Mutating a minibinder against a group 1 truncated hemoglobin

The starting design is a 90-residue helical minibinder that lays its second helix across a group 1 truncated hemoglobin from Pseudomonadota.

Target: MKQFKFRPAALAMISGMVLACSAVNAHAGYYEEFGQKQGIANIIDDFVGVVAADNRINSYFAHANIPALKAALTNQVCEALGGPCKYTGPAMGPLHHSMGVTQAAFNALTEDLIIAMDQHHVSVPAQNHLIKILAPMSKDIITK

Starting design: MESLKEFLEELLDEDFPSDYDYLFYVILGKLYEAVEDGDFDPNDREDNEEFLDEFRERMRGVGEDDPEERREAKEVYNRIKKYFEEKLSQ

Co-folded model of the target and the binder:
Amino acid sequence: MKQFKFRPAALAMISGMVLACSAVNAHAGYYEEFGQKQGIANIIDDFVGVVAADNRINSYFAHANIPALKAALTNQVCEALGGPCKYTGPAMGPLHHSMGVTQAAFNALTEDLIIAMDQHHVSVPAQNHLIKILAPMSKDIITK
Amino acid sequence: MESLKEFLEELLDEDFPSDYDYLFYVILGKLYEAVEDGDFDPNDREDNEEFLDEFRERMRGVGEDDPEERREAKEVYNRIKKYFEEKLSQ
């Protein structure tokens, strides 16, 4: 039977010292789990590829400047995860309002993001953290 | 007894108050698509158990800091599980 954790059992006895180190490592957070800015950029690269192949939603991006889109998304995710980046593009609501994004389209975008995060071995709890941050933005994007 | 498709349509129309609502929509939407494609049989215990296991796996970390979010995820899970159990008893 595979052990579920390679616990350094001796390090468990040093929890007081590790607690001080854990306070430092606790700041590592989700930004570090995504692999900092470069890891985020790699995930976004694959995400945009998944979206481009997704006939449910790729029409929304038929005229997009792909390099600019990737850079903007990378900064947005980096900032959302507590990284040192700033999203400097238009607010997401006004940017997407004229595109007519539906609930079904945003659900498909979320699915494609999960596919990309899975491909990069982002832990499920970290993925769900990002999804929770992005969910309120759908209220500003979905038009009806 | 209502079909799995009808049951899922009712669930997908619900307003989930937590910020994890899109996670529910994605996971339930995948099941709905599998039903439409003929790739899921709610009379097959293995299909049912595989989906419930996937649901639990995709929910890891949800509600870690918020008991209401955790309770909501458990409630959705239990409603699906109850539907499957009732279906198998038919």

The structures and effects on binding here are a model's predictions, presumably reasonable guesses, and none has been measured.

On the binder's second helix, Tyr20 rests against the target's Asn128 and Lys132, while Tyr22 and Val26 cover the surface around its Thr110. From the third helix, Arg58 forms a salt bridge to the target's Asp118 and hydrogen bonds to its Gln127 and Asn128. The following loop lies over the target's Val124 and Pro125, and Glu69, on the fourth helix, pairs with its Lys132. This design is the initial running best. Mutations are always in the binder.

The K30S, M59Q, E69N variant shows much poorer predicted binding. The binder's Lys30 and Met59 only graze the target, whereas its Glu69 has the salt bridge to target Lys132. Losing that charge is a plausible cause, but the variant cannot be placed reliably, and the mutations cannot be separated.

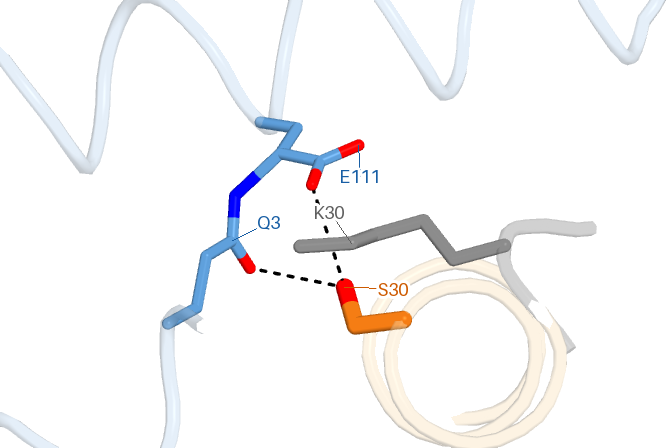
K30S near target Gln3 and Glu111, with the old side chain gray, the new one orange and target residues blue. Only one of the repeated predictions is pictured each time, with dashes for its possible hydrogen bonds; a bond that most other predictions lack is treated as absent in the text.

Of the running best and the Y20W variant, the better predicted binder is the running best. Tryptophan keeps the tyrosine's contacts with target Asn128 and Lys132, but the binder's Asp21 and Arg58 lose their salt bridges. The larger ring may alter how the binder sits.

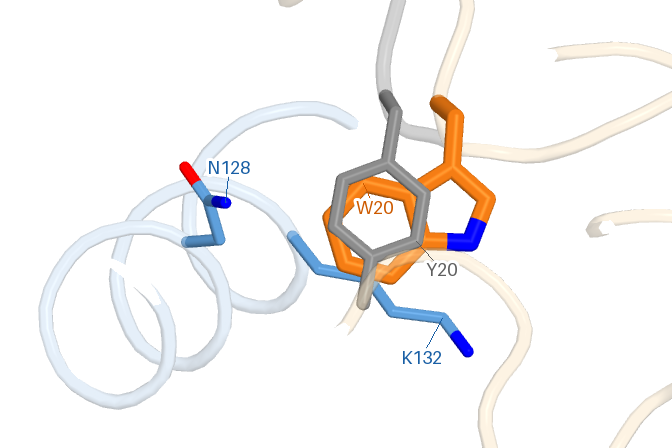
Y20W with target Asn128 and Lys132.

With Y20F, Y25K and E57Y, predicted affinity goes up. The binder's Phe20 keeps the same partners without a hydroxyl, and its Lys25 gives up the tyrosine's contact with target Asn107. On the third helix, Tyr57 lies against target Arg7 and Val124, where glutamate only brushed the valine. The binder's Lys30 also reaches the target's N-terminal loop. The added packing may help, though no mutation can be credited alone. All three are carried forward in the new running best.

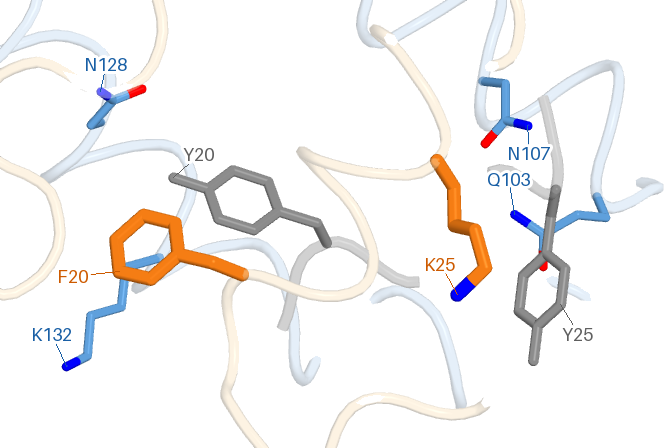
Y20F and Y25K with target Gln103, Asn107, Asn128 and Lys132.

The D19N, V26Q, Y57L variant is predicted to bind far more weakly. The binder's Asn19 still meets target Lys132, but its Gln26 trades the valine's contacts with target Phe6, Asn107 and Thr110 for Glu111. Its Leu57 loses target Arg7 and hardly reaches Val124. Poorer packing at either position could contribute.

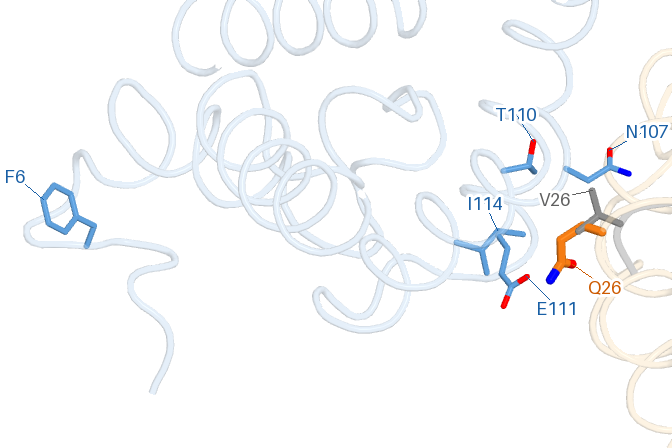
V26Q with target Phe6, Asn107, Thr110, Glu111 and Ile114.

Between the running best and the F20E, V26I, D47N variant, the prediction strongly favors the running best. The binder's Glu20 gains a salt bridge to target Lys132 but leaves Asn128. Its Ile26 retains only target Thr110, and its Asn47 loses the aspartate's bridge to target Lys2. The new charge pair apparently cannot make up for the combined losses.

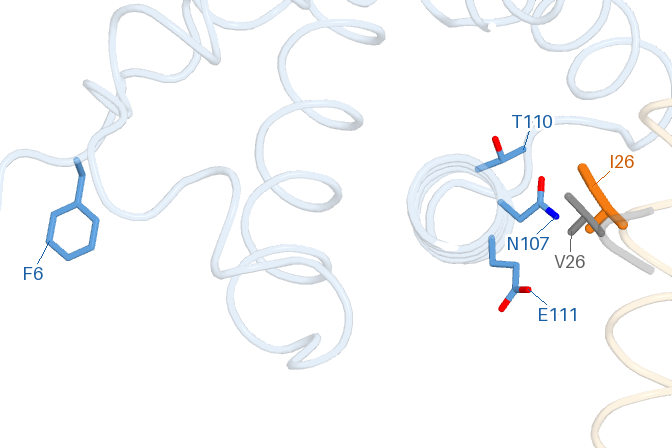
V26I with target Phe6, Asn107, Thr110 and Glu111.

For L23F, predicted affinity falls sharply. On the second helix, leucine sits against target Ile131, and phenylalanine adds Asn128. However, the binder's Val26 and Lys30 lose contacts with the target's N-terminal loop. The rigid ring may be too bulky to let the helix settle as before.

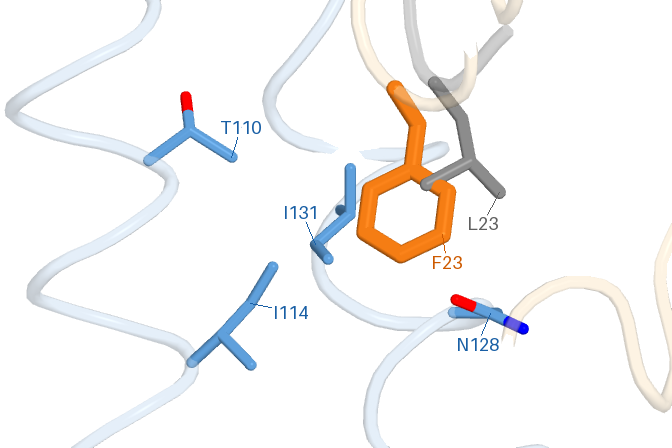
L23F with target Thr110, Ile114, Asn128 and Ile131.

The K30L, D39S, R58F variant shows much weaker computed binding. The pose shifts, and the binder's Leu30 lies against target Asn107 and Glu111, without the lysine's salt bridge to Glu111 or hydrogen bond to the Gln3 backbone. Its Ser39 drops a marginal contact. Its Phe58 moves to target Glu111 and Ile114, abandoning Asp118, Gln127 and Asn128. Replacing charged partners of acidic residues with hydrophobic ones is the likely trouble.

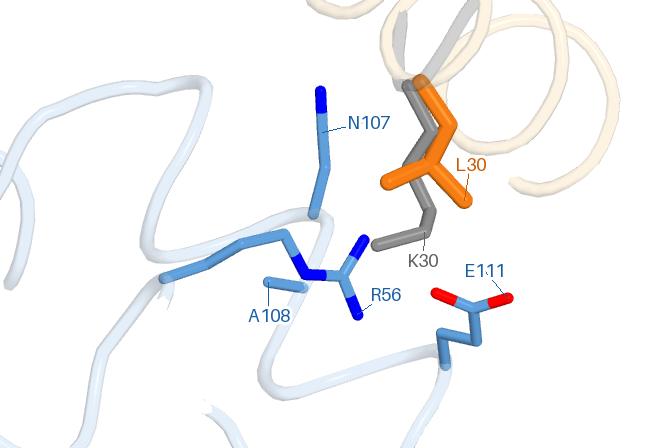
K30L with target Arg56, Asn107, Ala108 and Glu111, the old binder laid onto the new pose.

Comparing the running best with the E54Q variant, the better predicted binder is the running best, by a wide margin. On the third helix, glutamine stays against target Phe4 and Lys5, but exchanges the salt bridge to Arg7 for a hydrogen bond to the Phe6 backbone. The binder's Arg58 also loses target Asp118, and that indirect change may be the more costly.

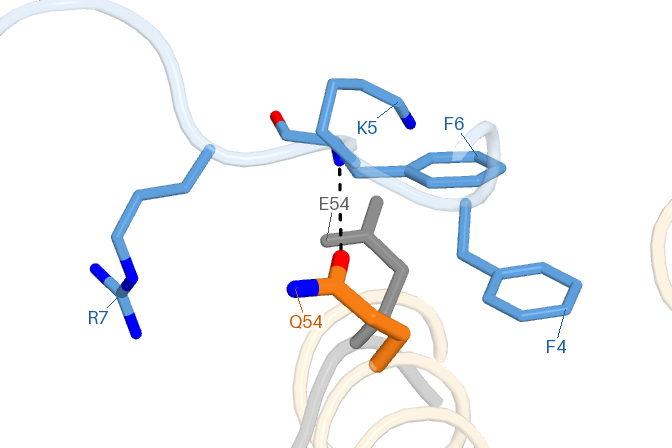
E54Q with target Phe4, Lys5, Phe6 and Arg7.

With F40I, G61M and E64I, predicted affinity is far lower. All are in binder loops: Phe40 touches target Phe4, Gly61 skims target Pro125, and Glu64 has no lasting partner. The variant has no dependable placement, so its contacts cannot explain the result.

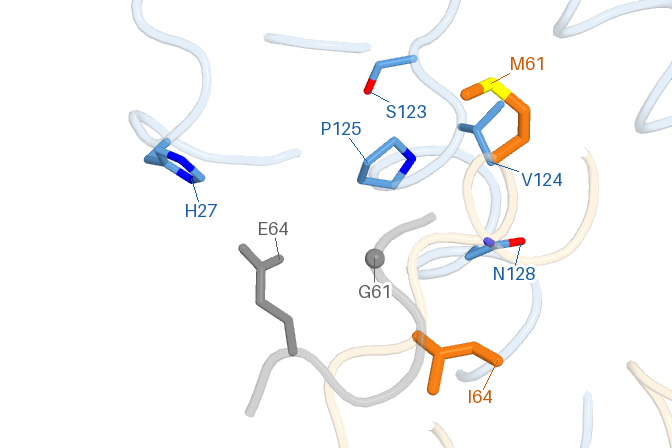
G61M and E64I with target His27, Ser123, Val124, Pro125 and Asn128, the variant laid onto the earlier design's pose.

The V26A, E54Y, G61R variant shows essentially unchanged predicted binding. The binder's Ala26 keeps target Thr110 and adds Glu111, while losing Phe6 and Asn107. Its Tyr54 moves onto target Phe6, and its Arg61 rests against target Pro125. Gains may offset losses, but the binder's Glu54 bridge to target Arg7 is apparently dispensable in this combination. The running best stays.

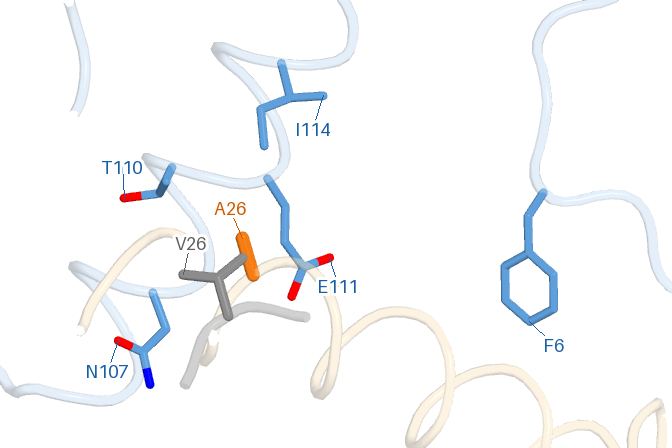
V26A with target Phe6, Asn107, Thr110, Glu111 and Ile114.

Of the running best and the V62I variant, neither is the better predicted binder. Isoleucine meets target Asn128 just as valine does, so this loop position seems to have room for the extra carbon. The binder's Glu54 loses target Arg7 without evident cost, and valine is retained.

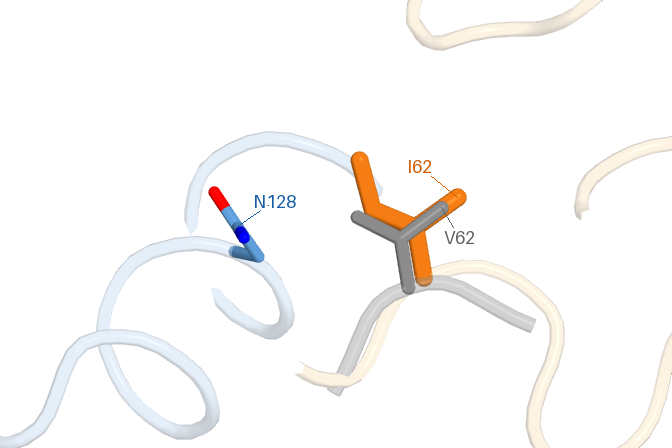
V62I with target Asn128.

For F20Y, E54Y and V62L together, predicted affinity drops steeply. The binder's Tyr20 keeps target Lys132, but both it and Leu62 lose target Asn128. Its Tyr54 again lies on target Phe6. Since E54Y was tolerated in other company, suspicion falls on the thinner coverage of that asparagine, though nothing isolates it.

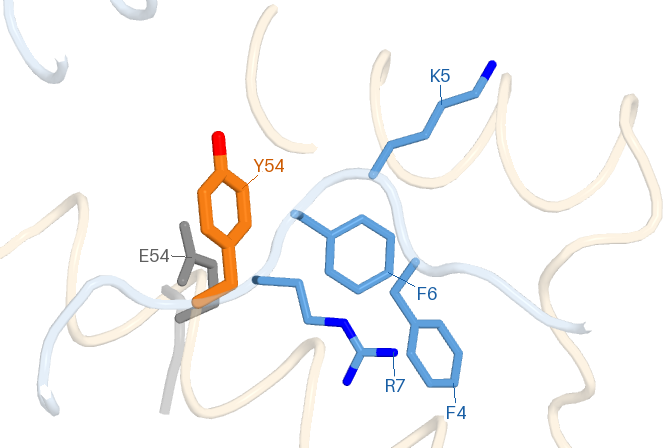
E54Y with target Phe4, Lys5, Phe6 and Arg7.

The E69M variant is expected to bind much more poorly. Methionine cannot replace the salt bridge to target Lys132 and makes no persistent contact of its own. Together with the earlier variant containing E69N, this suggests that the fourth helix needs a negative charge here.

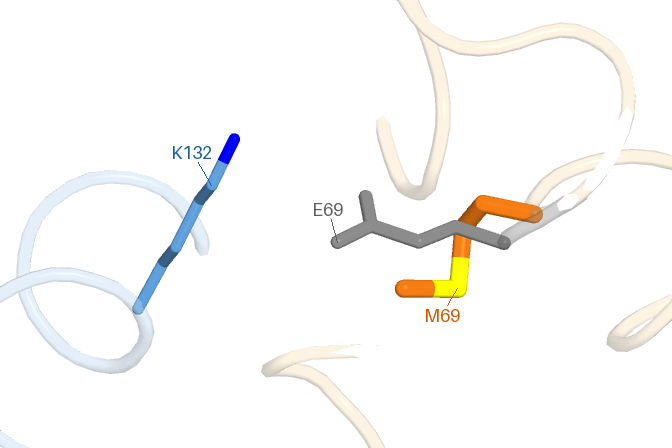
E69M with target Lys132.

Between the running best and the R58Y variant, the running best is by far the better predicted binder. Arginine touches target Phe6, pairs with Asp118, and hydrogen bonds to Gln127 and, through the backbone, Asn128. Tyrosine offers bulk and a hydroxyl but no charge, and the variant finds no convincing position on the target.

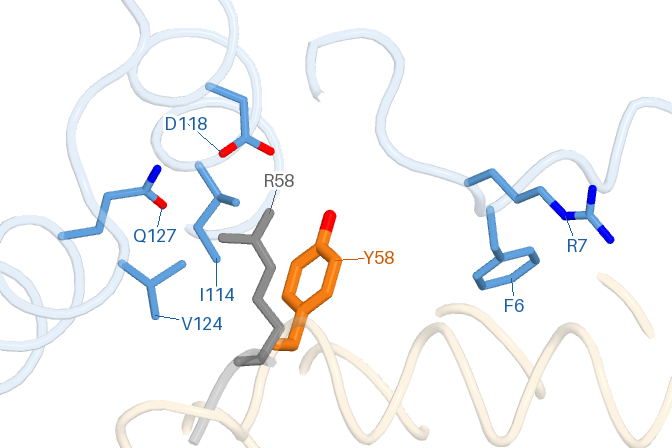
R58Y with target Phe6, Arg7, Ile114, Asp118, Val124 and Gln127.

With R58A, computed affinity is far down. Again the binder cannot be placed with confidence. Alanine is too small to crowd the site, so the shared problem with phenylalanine, tyrosine and alanine is probably the missing guanidinium group, which suits target Asp118 and Gln127.

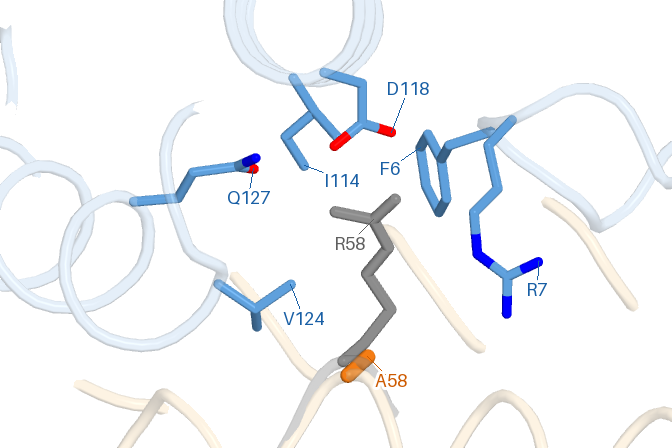
R58A with target Phe6, Arg7, Ile114, Asp118, Val124 and Gln127, the variant laid onto the earlier design's pose.

The D19P variant shows better predicted binding. Proline touches target Lys132, as aspartate did, from the loop just before the second helix, and may stiffen the entry into that helix. The binder's Asp65 gains a salt bridge to the same lysine and its Glu33 gains one to target Arg56, while contacts with target Arg7 are lost. This becomes the running best.

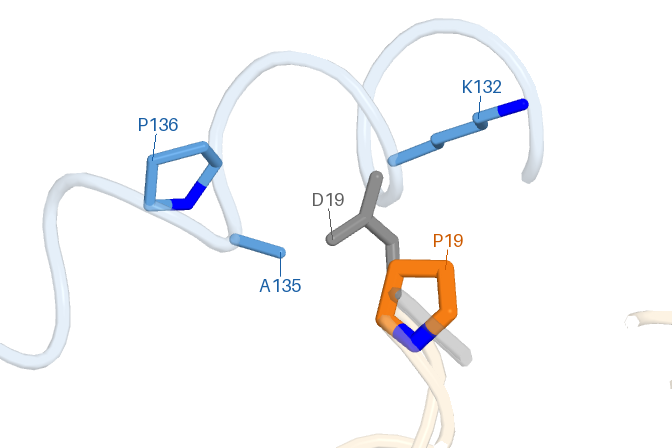
D19P with target Lys132, Ala135 and Pro136.

Of the running best and the Y22V, E33R, R70A variant, the better predicted binder is the variant. The binder's Val22 keeps target Phe106 and Thr110 and adds Asn107, giving up the tyrosine's reach to Ile131 and Ala135. Its Glu33 had paired with target Arg56 while lying close to the like-charged Glu111; Arg33 reverses this, pairing with Glu111 beside Arg56. Position 70 has no steady target contact before or after. The charge reversal or the smaller valine could be responsible, and all three mutations are carried forward.

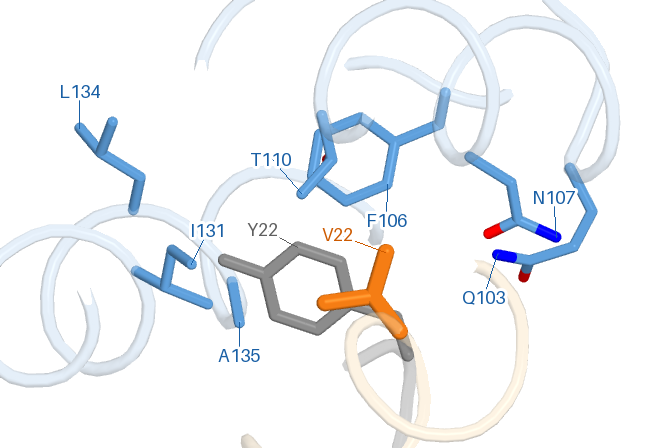
Y22V with target Gln103, Phe106, Asn107, Thr110, Ile131, Leu134 and Ala135.

For L23M, predicted affinity is about level. Leucine now only brushes target Ile114, Asn128 and Ile131, while methionine settles against both isoleucines. A flexible chain seems to fit where phenylalanine, in an earlier background, did not, but the closer packing brings no clear benefit, and leucine stays.

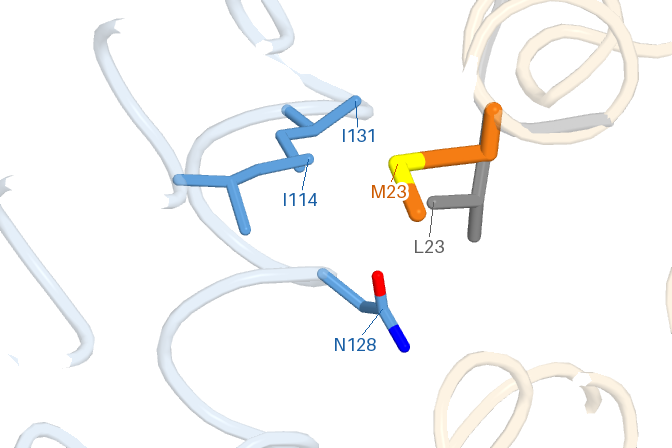
L23M with target Ile114, Asn128 and Ile131.

The best design overall carries D19P, Y20F, Y22V, Y25K, E33R, E57Y and R70A. It is predicted to bind far better than the start, with a confidently modelled interface.

Final design: MESLKEFLEELLDEDFPSPFDVLFKVILGKLYRAVEDGDFDPNDREDNEEFLDEFRYRMRGVGEDDPEEAREAKEVYNRIKKYFEEKLSQ

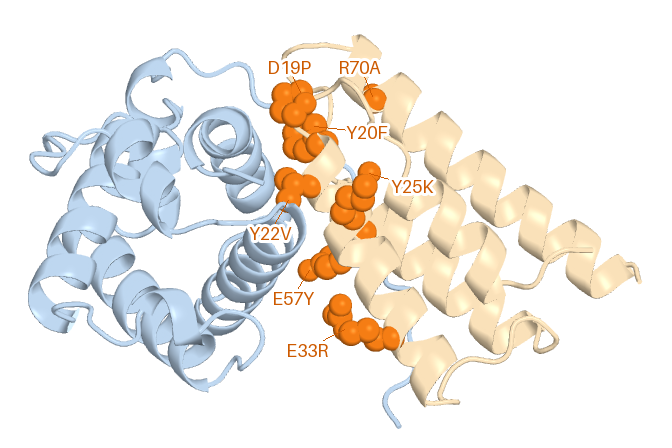
The final complex, with the target pale blue, the binder pale orange and side chains that differ from the start as orange spheres.

The predictions most clearly favor two charged anchors on the binder: Arg58 facing the target's Asp118 and Gln127, and Glu69 facing its Lys132. They also favor proline at binder position 19, beside that lysine. Around the target's Asn128, the preferred arrangement has the binder's Phe20, Arg60 and either valine or isoleucine at 62.

The support is less direct, coming from combined mutations, for compact hydrophobic side chains at binder positions 22 and 26 over the target's Thr110, for Lys30 and Arg33 near its Glu111, and for Tyr57 against its Val124. Binder position 23 accepts leucine or methionine. The binder's Phe40 and Phe51 meet the target's Phe4, though their individual value is untested.

The changes to avoid, on these predictions, are removing either anchor's charge and introducing tryptophan at binder position 20, phenylalanine at 23 or glutamine at 54. An added contact is poor evidence of improvement on this target, since several variants gain one locally while giving up others across the interface.